Side-chain swaps in a nanobody against a Bifidobacterium ASCH domain-containing protein

The target, an ASCH domain-containing protein or possibly one domain of it: MTAKMRDEFAFLIRDGKKHYEIRAESLDGAQAIRYVSAIDGRELGMYRIGKASRRGRDDDDALICLAAISPDDFHDLFPRPEEGGPSILWVAEILEPITVEQLMEEKR

The starting nanobody: QLQLVESGGGLVQAGGSMRLSCAASGSIINYYMGWHRQAPGKQRELVAAIFYGATYYDDSVKGRFTISRDNTKNTVYLQMNSLKVEDTAVYYCARPAPGSPGAYYWGQGTQVTVSS

In silico complex, binder last:
């Protein structure tokens, strides 16, 4: 799966400070995620992810804690449903970095 | 290289309380910190986590356990109340390992045994 991300959040992943992917789009069945810059589309990293699950958007503390970003940034990305935002978010643990070769070898 | 040392485990009767401590050899302020547990024959599971003022709890412990931290002592706490036999496990403290995506530093664990 390829996903856009703000550079600073991708740096938190690269630096080992952010360990969970949280997103409105479905992560169902995804085994890996490839991040590209939301600004210029350049590669920011590719990671294996754990089994995706859903969590209600209203669980702010838990979602912010796992996302490891500021509450303001979290709210900007995921407004409340009454503000036009999603009612459910997808959550997956970010695991080791992987390459396209590794992923294709596993799918053969 | 960060070291994490858990303490405070032991034997306690069901309904009792216990407080675990995790002392870190370095700064924890910019990282989420987690308590995990592993019961015999089961996989390690995330029990609670803290990131600045935000907290996460597994549904099985919500309302009974409280995670907190003291950044000046580089220490994380887990206050466990209303303990149940199913809370019996080795409890591990974890911090993300910087420069190693998806990796954690782990403590050696502290045994918590809840008897009926």
């Amino acid at each position: 799966m390829t996903a856009k991300m703000r550079d600073e959040f991708a740096f938190l992943i690269r630096d080992g400070k952010k360990h969970y992917e949280i997103r409105a789009e479905s992560l169902d069945g995804a085994q890996a995620i490839r991040y590209v810059s939301a600004i210029d589309g350049r590669e920011l990293g590719m990671y294996r992810i754990g089994k995706a699950s859903r969590r209600g958007r209203d669980d702010d503390d838990a979602l912010i804690c796992l996302a490891a970003i500021s509450p303001d940034d979290f709210h900007d990305l995921f407004p409340r449903p009454e503000e036009g935002g999603p009612s459910i978010l997808w959550v997956a643990e970010i695991l080791e970095p992987i390459t396209v070769e590794q992923l294709m070898e596993e799918k053969r | 290289q960060l070291q994490l040392v858990e303490s405070g485990g032991g034997l306690v009767q069901a309904g009792g309380s216990m407080r675990l401590s995790c002392a870190a050899s370095g700064s924890i302020i910019n990282y989420y910190m987690g308590w995990h547990r592993q019961a015999p024959g089961k996989q390690r599971e995330l029990v609670a986590a803290i990131f600045y003022g935000a907290t996460y709890y597994d549904d099985s412990v919500k309302g009974r356990f409280t995670i907190s931290r003291d950044n000046t002592k580089n220490t994380v706490y887990l206050q466990m109340n209303s303990l149940k036999v199913e809370d019996t496990a080795v409890y591990y403290c974890a911090r993300p390992a910087p420069g190693s995506p998806g990796a954690y530093y782990w403590g050696q664990g502290t045994q918590v045994t809840v008897s009926s």

Where do they meet? Numbering is sequential along each chain, with no antibody scheme, and residues belong to the nanobody unless marked as the target's. In CDR2, F51, A54 and Y56 gather around the helix bearing target C65. In CDR1, Y31 rests on target K17 and Y32 on target Y20. In CDR3, P96 and Y104 lie against target H19, P101 sits among target R14, Y47 and P97, and G99 makes a backbone-to-backbone hydrogen bond with target D15.

All structures and binding effects here are computed, so experiments could disagree. Each design is made from and compared with the best so far, called the working design, which at first is the starting nanobody.

1. What happens with F51P in CDR2? Prediction: the design is expected to be a far weaker binder. The phenyl ring lies against target C65, A68 and I69, and with proline the nanobody cannot be placed reliably. Proline offers less surface and constrains the backbone, either of which may be responsible.

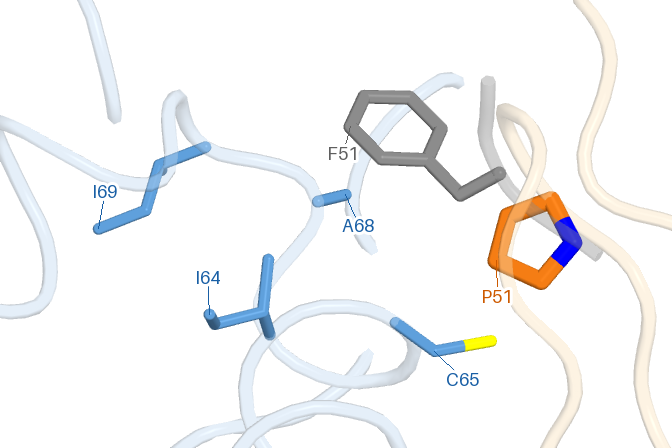
F51P beside target C65, A68 and I69, with the old side chain gray, the new one orange and target residues blue. These views use one predicted model apiece and draw its polar contacts as dashes; only those that persist from model to model count as bonds in the text.

2. How do A54G and Y56W in CDR2 fare with G102D in CDR3? Prediction: together they are predicted to impair binding severely. Beforehand, A54 touches target I64 and C65, Y56 nestles among target R55, A62, C65 and L66, and G102 grazes target H19, I94 and L95. The new contacts are uncertain, so a lost methyl group, an oversized ring and an added charge all remain suspects.

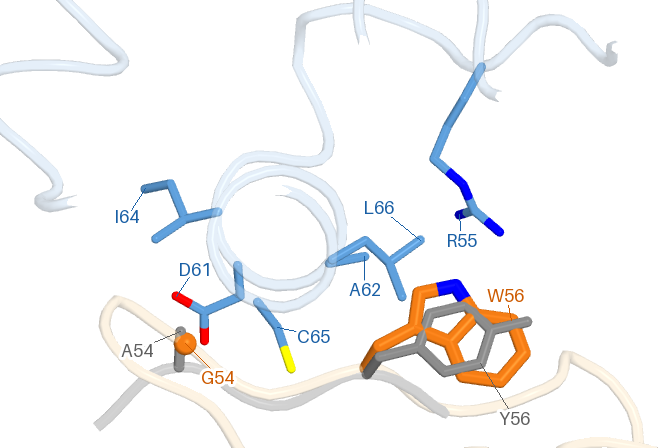
Y56W and A54G, laid onto the earlier pose, with target R55, A62, I64, C65 and L66.

3. What about Y56L alone? Prediction: this design is predicted to bind far worse. No dependable arrangement replaces the tyrosine's fit against target R55, A62, C65 and L66. Since leucine is hydrophobic too, that property alone seems insufficient, and the flat ring, its reach or its hydroxyl probably matters.

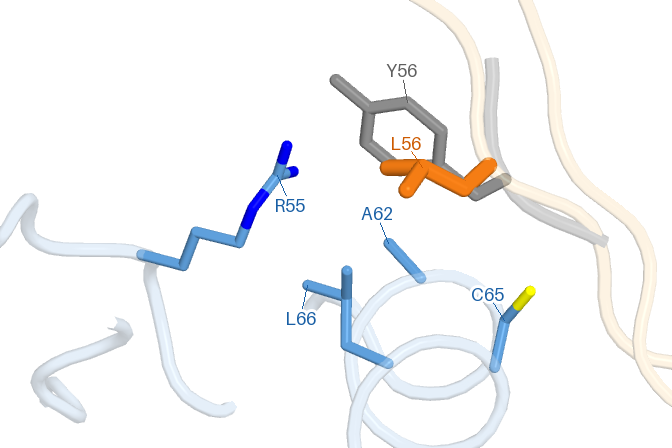
Y56L among target R55, A62, C65 and L66.

4. And if Y56R comes with Y104F in CDR3? Prediction: predicted binding is reduced. Arginine would bring positive charge near target R55, while phenylalanine lacks the hydroxyl of Y104, a residue that hydrogen-bonds to target H19 and E93. Either could hurt, but the modelled complex is too uncertain to tell.

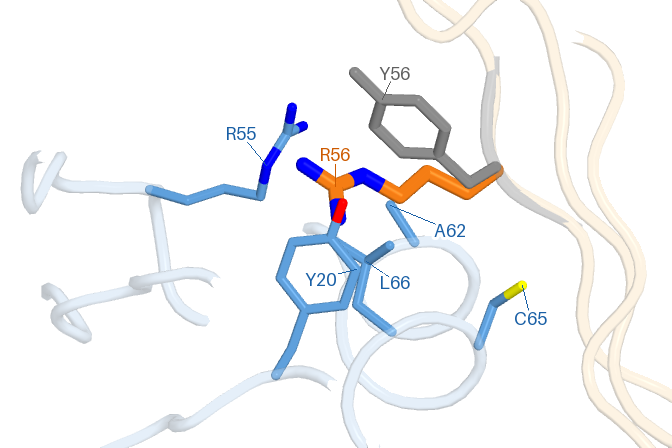
Y56R, laid onto the earlier pose, near target R55, A62, C65 and L66.

5. What follows from T55S in CDR2 with Y104A? Prediction: the pair is predicted to be harmful. T55 only brushes target D61, A62 and C65, whereas Y104 presses on target H19 and makes hydrogen bonds that an alanine side chain cannot. That makes Y104A the likelier cause, though no trustworthy structure supports the inference.

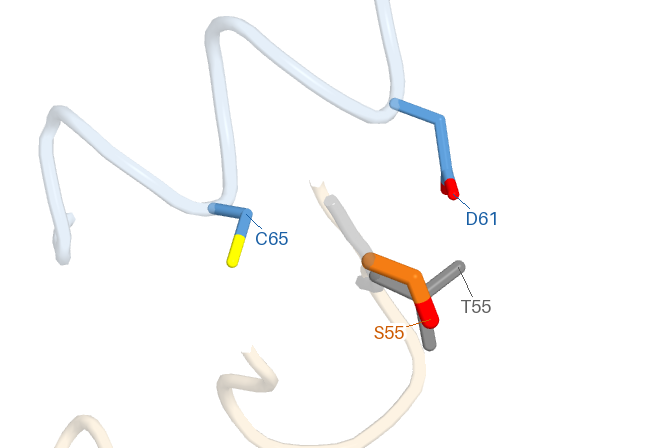
T55S next to target D61 and C65.

6. How does A54Y do alongside P98Y and P101Q in CDR3? Prediction: predicted binding is essentially unchanged, and the swaps are not kept. Y54 extends the alanine's contacts to target D61 and P71. Y98 lies on target G16 and K17, where proline only skimmed target D15. Q101 stays against target R14, Y47 and P97, adding hydrogen bonds to target Y47 and the backbone of target R14. Elsewhere, salt bridges join nanobody D59 to target R55 and nanobody K62 to target D59, while F51 leaves target I69. A busier interface need not mean better predicted binding.

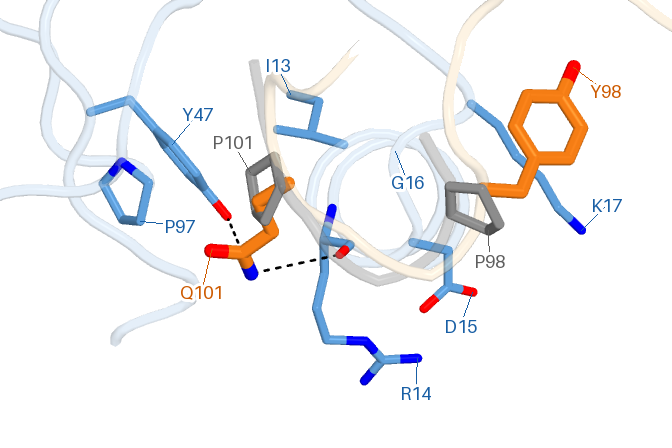
P101Q and P98Y with target R14, G16, K17, Y47 and P97.

7. What do Y32D in CDR1 and P96N in CDR3 do? Prediction: a much weaker binder is expected. Rings resting on target Y20 and H19, respectively, give way to small polar groups, and the nanobody's position becomes unclear. Lost nonpolar packing at either place is a plausible reason.

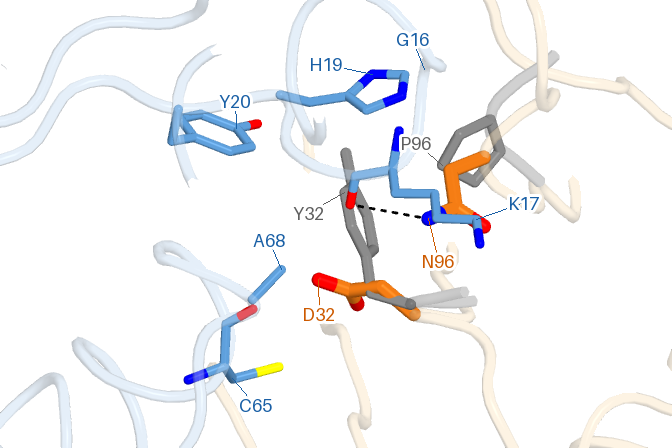
P96N and Y32D near target K17, H19, Y20 and C65.

8. How about P101L by itself? Prediction: the swap is predicted to impair binding. Proline fits against target R14, Y47 and P97, while leucine's contacts cannot be established. Glutamine is accommodated in design 6, so proline is apparently replaceable. Perhaps branched leucine fits less neatly and has no side-chain hydrogen bonds to compensate.

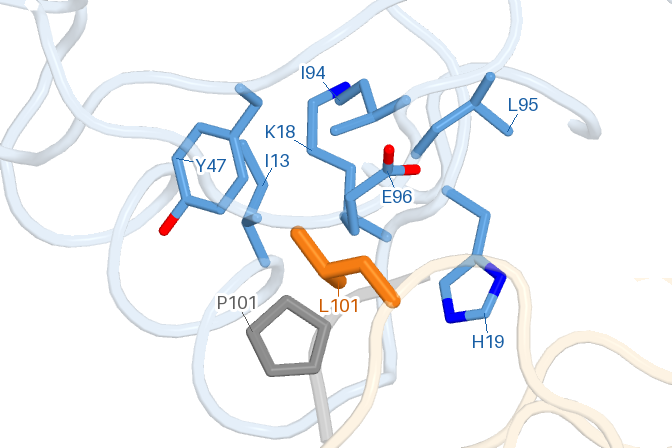
P101L with target I13, H19, Y47, I94 and L95.

9. Where does combining Y56I, G102Y and Y104N lead? Prediction: predicted binding is greatly reduced. The rings against target L66 and H19 both disappear, a bulky one replaces the lightly engaged G102, and no convincing complex emerges. By analogy with design 3, losing Y56 might be enough.

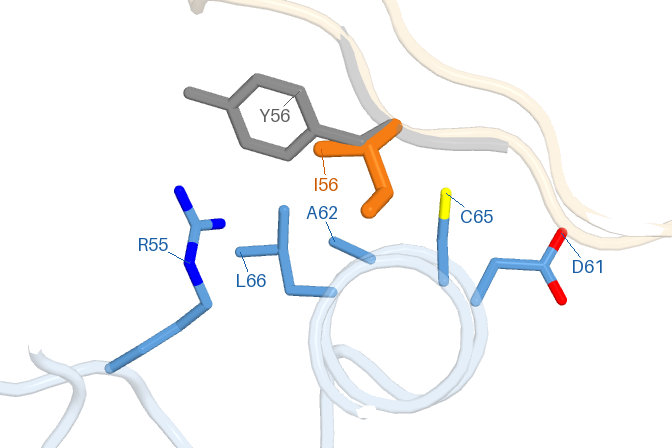
Y56I, laid onto the earlier pose, with target R55, A62, C65 and L66.

10. What is the effect of A103G in CDR3? Prediction: the design is predicted to bind better, and it becomes the working design. Alanine and glycine alike only graze target H19, but a salt bridge appears between framework K62 and target D59. The local contacts do not explain the gain. Glycine may let the loop settle differently.

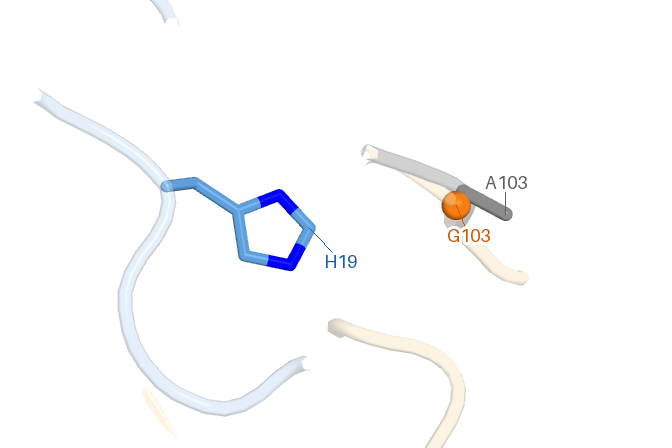
A103G beside target H19.

11. With G103 in place, what do A54G and P101K bring? Prediction: they are predicted to be very harmful. Glycine removes a methyl group that now touches target D61, I64 and C65. Lysine puts a positive charge where proline meets target R14, Y47 and P97. Lost packing and repulsion from the arginine are both possible, but the resulting geometry is unreliable.

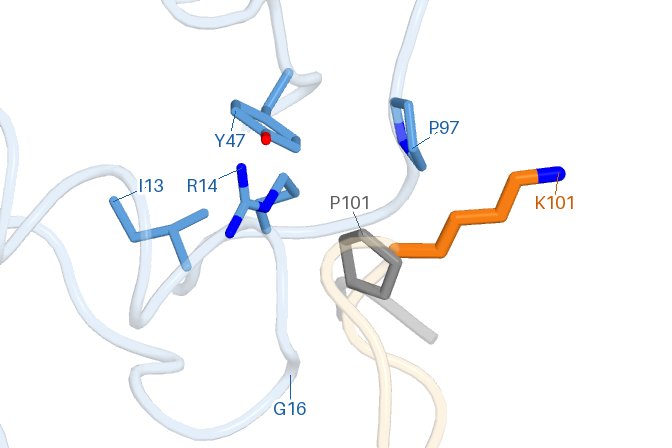
P101K, laid onto the earlier pose, near target R14, Y47 and P97.

12. What comes of two aspartates, G53D in CDR2 and A97D in CDR3? Prediction: this design is predicted to bind worse. Position 53 has no lasting contact before or after, and position 97 goes from skimming target D15 and G16 to skimming only the latter. G99 loses its backbone bond to target D15, and P101 its contact with target Y47. An acid near target D15 may be pushing CDR3 away.

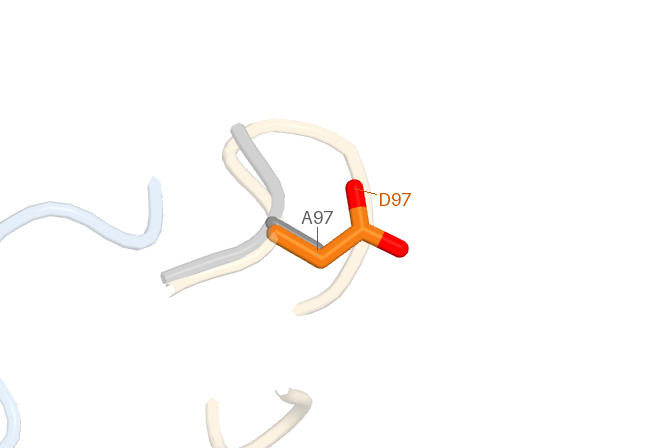
A97D, with no target residue near enough to draw.

13. How does Y57L in CDR2 fare with A97L and Y104W? Prediction: predicted binding is improved, and all three swaps enter the working design. Like their predecessors, L57 only brushes target R55, and L97 target D15 and G16. Y104 at this stage hydrogen-bonds only to target H19, whereas W104 packs there and bonds to both target H19 and E93. Its broad ring with a donor NH is a plausible source of the gain, although no design tests it alone.

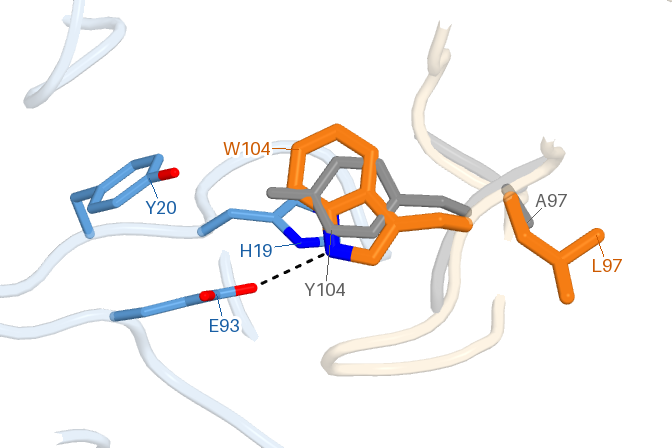
Y104W and A97L, with target H19, Y20 and E93.

14. What if CDR3 now takes P101Y and W104S? Prediction: the design is expected to be a much weaker binder. Serine is probably too short to replace tryptophan at target H19 and E93, and tyrosine may crowd the proline's place by target R14, Y47 and P97. The new contacts are too uncertain to check either idea.

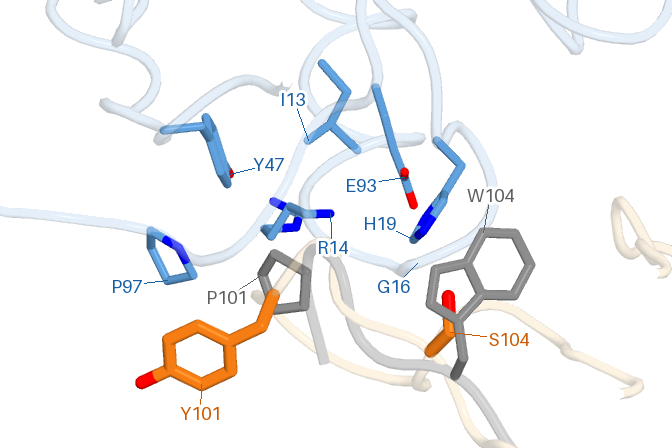
P101Y and W104S with target R14, H19, Y47, E93 and P97.

15. What does G53K do on its own? Prediction: it is predicted to be harmless, but brings no clear gain and is left behind. Lysine, like glycine, makes only glancing contact with target D61. Opposite charges near each other do not guarantee a salt bridge.

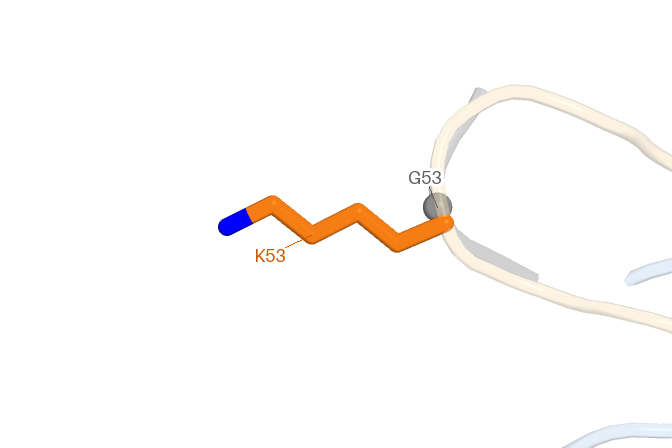
G53K, with no target residue within drawing distance.

16. How do T55H and Y56E turn out with S100N in CDR3? Prediction: predicted binding falls sharply. In the working design, T55 shares a backbone hydrogen bond with target A62, Y56 fills its usual niche, and S100 skims target D15 and G16. The variant has no well-defined placement. Glutamate might attract target R55, but it seems a poor substitute for a ring against target A62, C65 and L66.

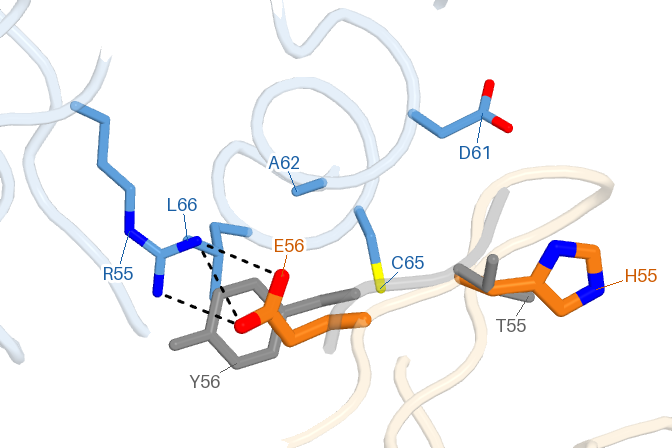
Y56E and T55H beside target R55, A62, C65 and L66.

17. What about G53A with G103S? Prediction: the pair is predicted to impair binding. Position 53 loses its faint touch on target D61, and serine grazes target H19 just as glycine does, so contacts explain little. Because position 53 tolerates lysine and glycine outperforms alanine at 103, G103S is the likelier cause.

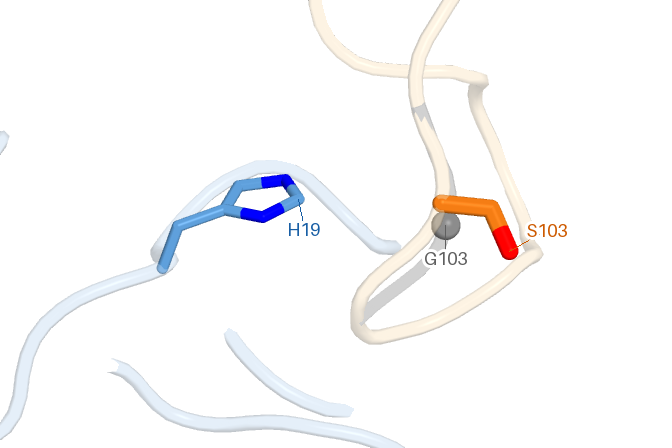
G103S beside target H19.

18. What results from Y32I in CDR1 and F51R in CDR2? Prediction: a stronger binder is expected, and this becomes the working design. Y32 by now touches target Y20, C65 and L66, and isoleucine keeps the last two. R51 preserves the phenylalanine's packing against target C65 and A68 and adds a hydrogen bond to the backbone of target C65, while A54 loses touch with target I64. Arginine's ability both to pack and to donate hydrogen bonds may help, but the two swaps cannot be separated.

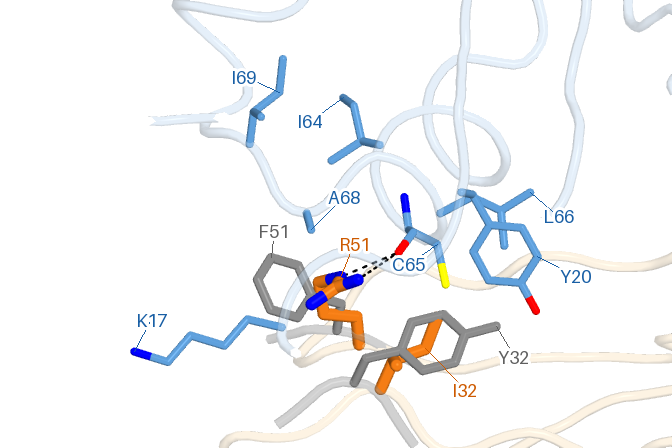
F51R and Y32I with target Y20, C65, L66 and A68.

19. And what of I32E with R51F and W104Y? Prediction: the design is predicted to bind far worse. It gives up the bond from R51 to target C65 and the tryptophan lying on target H19 and Y20, and its own contacts are unresolved. F51 and Y104 both serve in earlier working designs, so suspicion also falls on glutamate, which puts a charge where isoleucine meets nonpolar target C65 and L66.

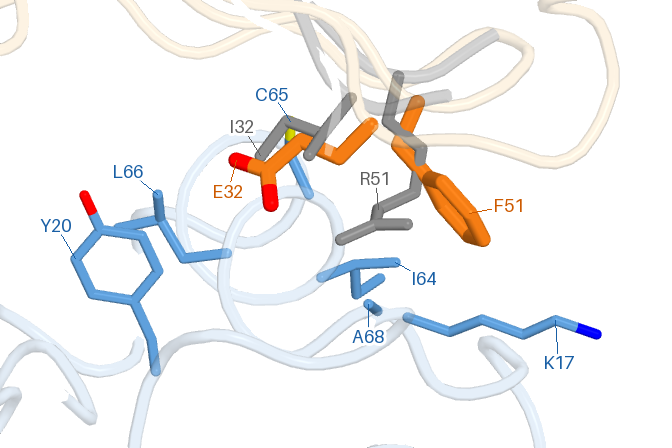
R51F and I32E near target Y20, C65, L66 and A68.

The best overall is design 18, which carries Y32I, F51R, Y57L, A97L, A103G and Y104W. It is predicted to bind far better than the starting nanobody, and its interface is modelled with confidence.

Its sequence: QLQLVESGGGLVQAGGSMRLSCAASGSIINYIMGWHRQAPGKQRELVAAIRYGATYLDDSVKGRFTISRDNTKNTVYLQMNSLKVEDTAVYYCARPLPGSPGGWYWGQGTQVTVSS

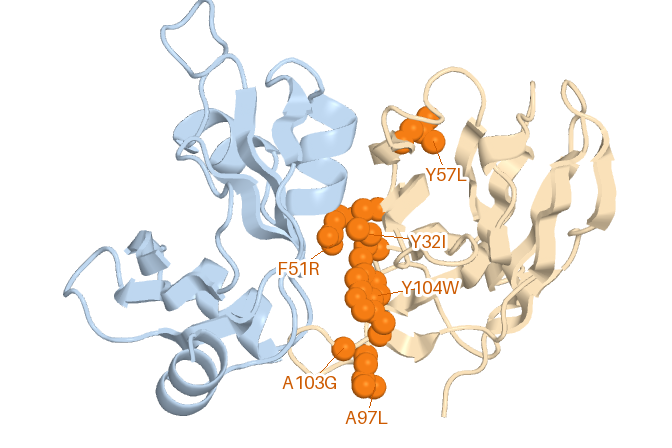
The final complex, with the target pale blue, the nanobody pale orange and side chains that differ from the start as orange spheres.

So what does this target want from a binder? Around the helix bearing target C65, the predictions favor close packing supported by hydrogen bonds. That means tyrosine at 56, a hydrophobic residue such as isoleucine at 32, a side chain with reach at 51 (arginine, when paired with I32), and at least a methyl group at 54. In the final model, the backbones of T55 and L57 also bond to target A62 and R55, respectively. The framework joins in, with L46 against target Y20 and salt bridges from nanobody D59 to target R55 and from nanobody K62 to target D59, although K62 also lies near the like charge of target R55.

In CDR3, the predictions favor an aromatic hydrogen-bond donor at 104, tryptophan in the best design, facing target H19, Y20 and E93. They also favor glycine at 103, P96 against target H19, P101 against target R14, Y47 and P97, and an intact backbone bond from G99 to target D15.

What should be avoided? The clearest predicted penalties are for proline at 51 and leucine at 56 or 101, each tested alone. Combined swaps argue more tentatively against other replacements of Y56, acids at 32 or 97, glycine at 54, lysine or tyrosine at 101, and anything at 104 that lacks either the ring or the donor.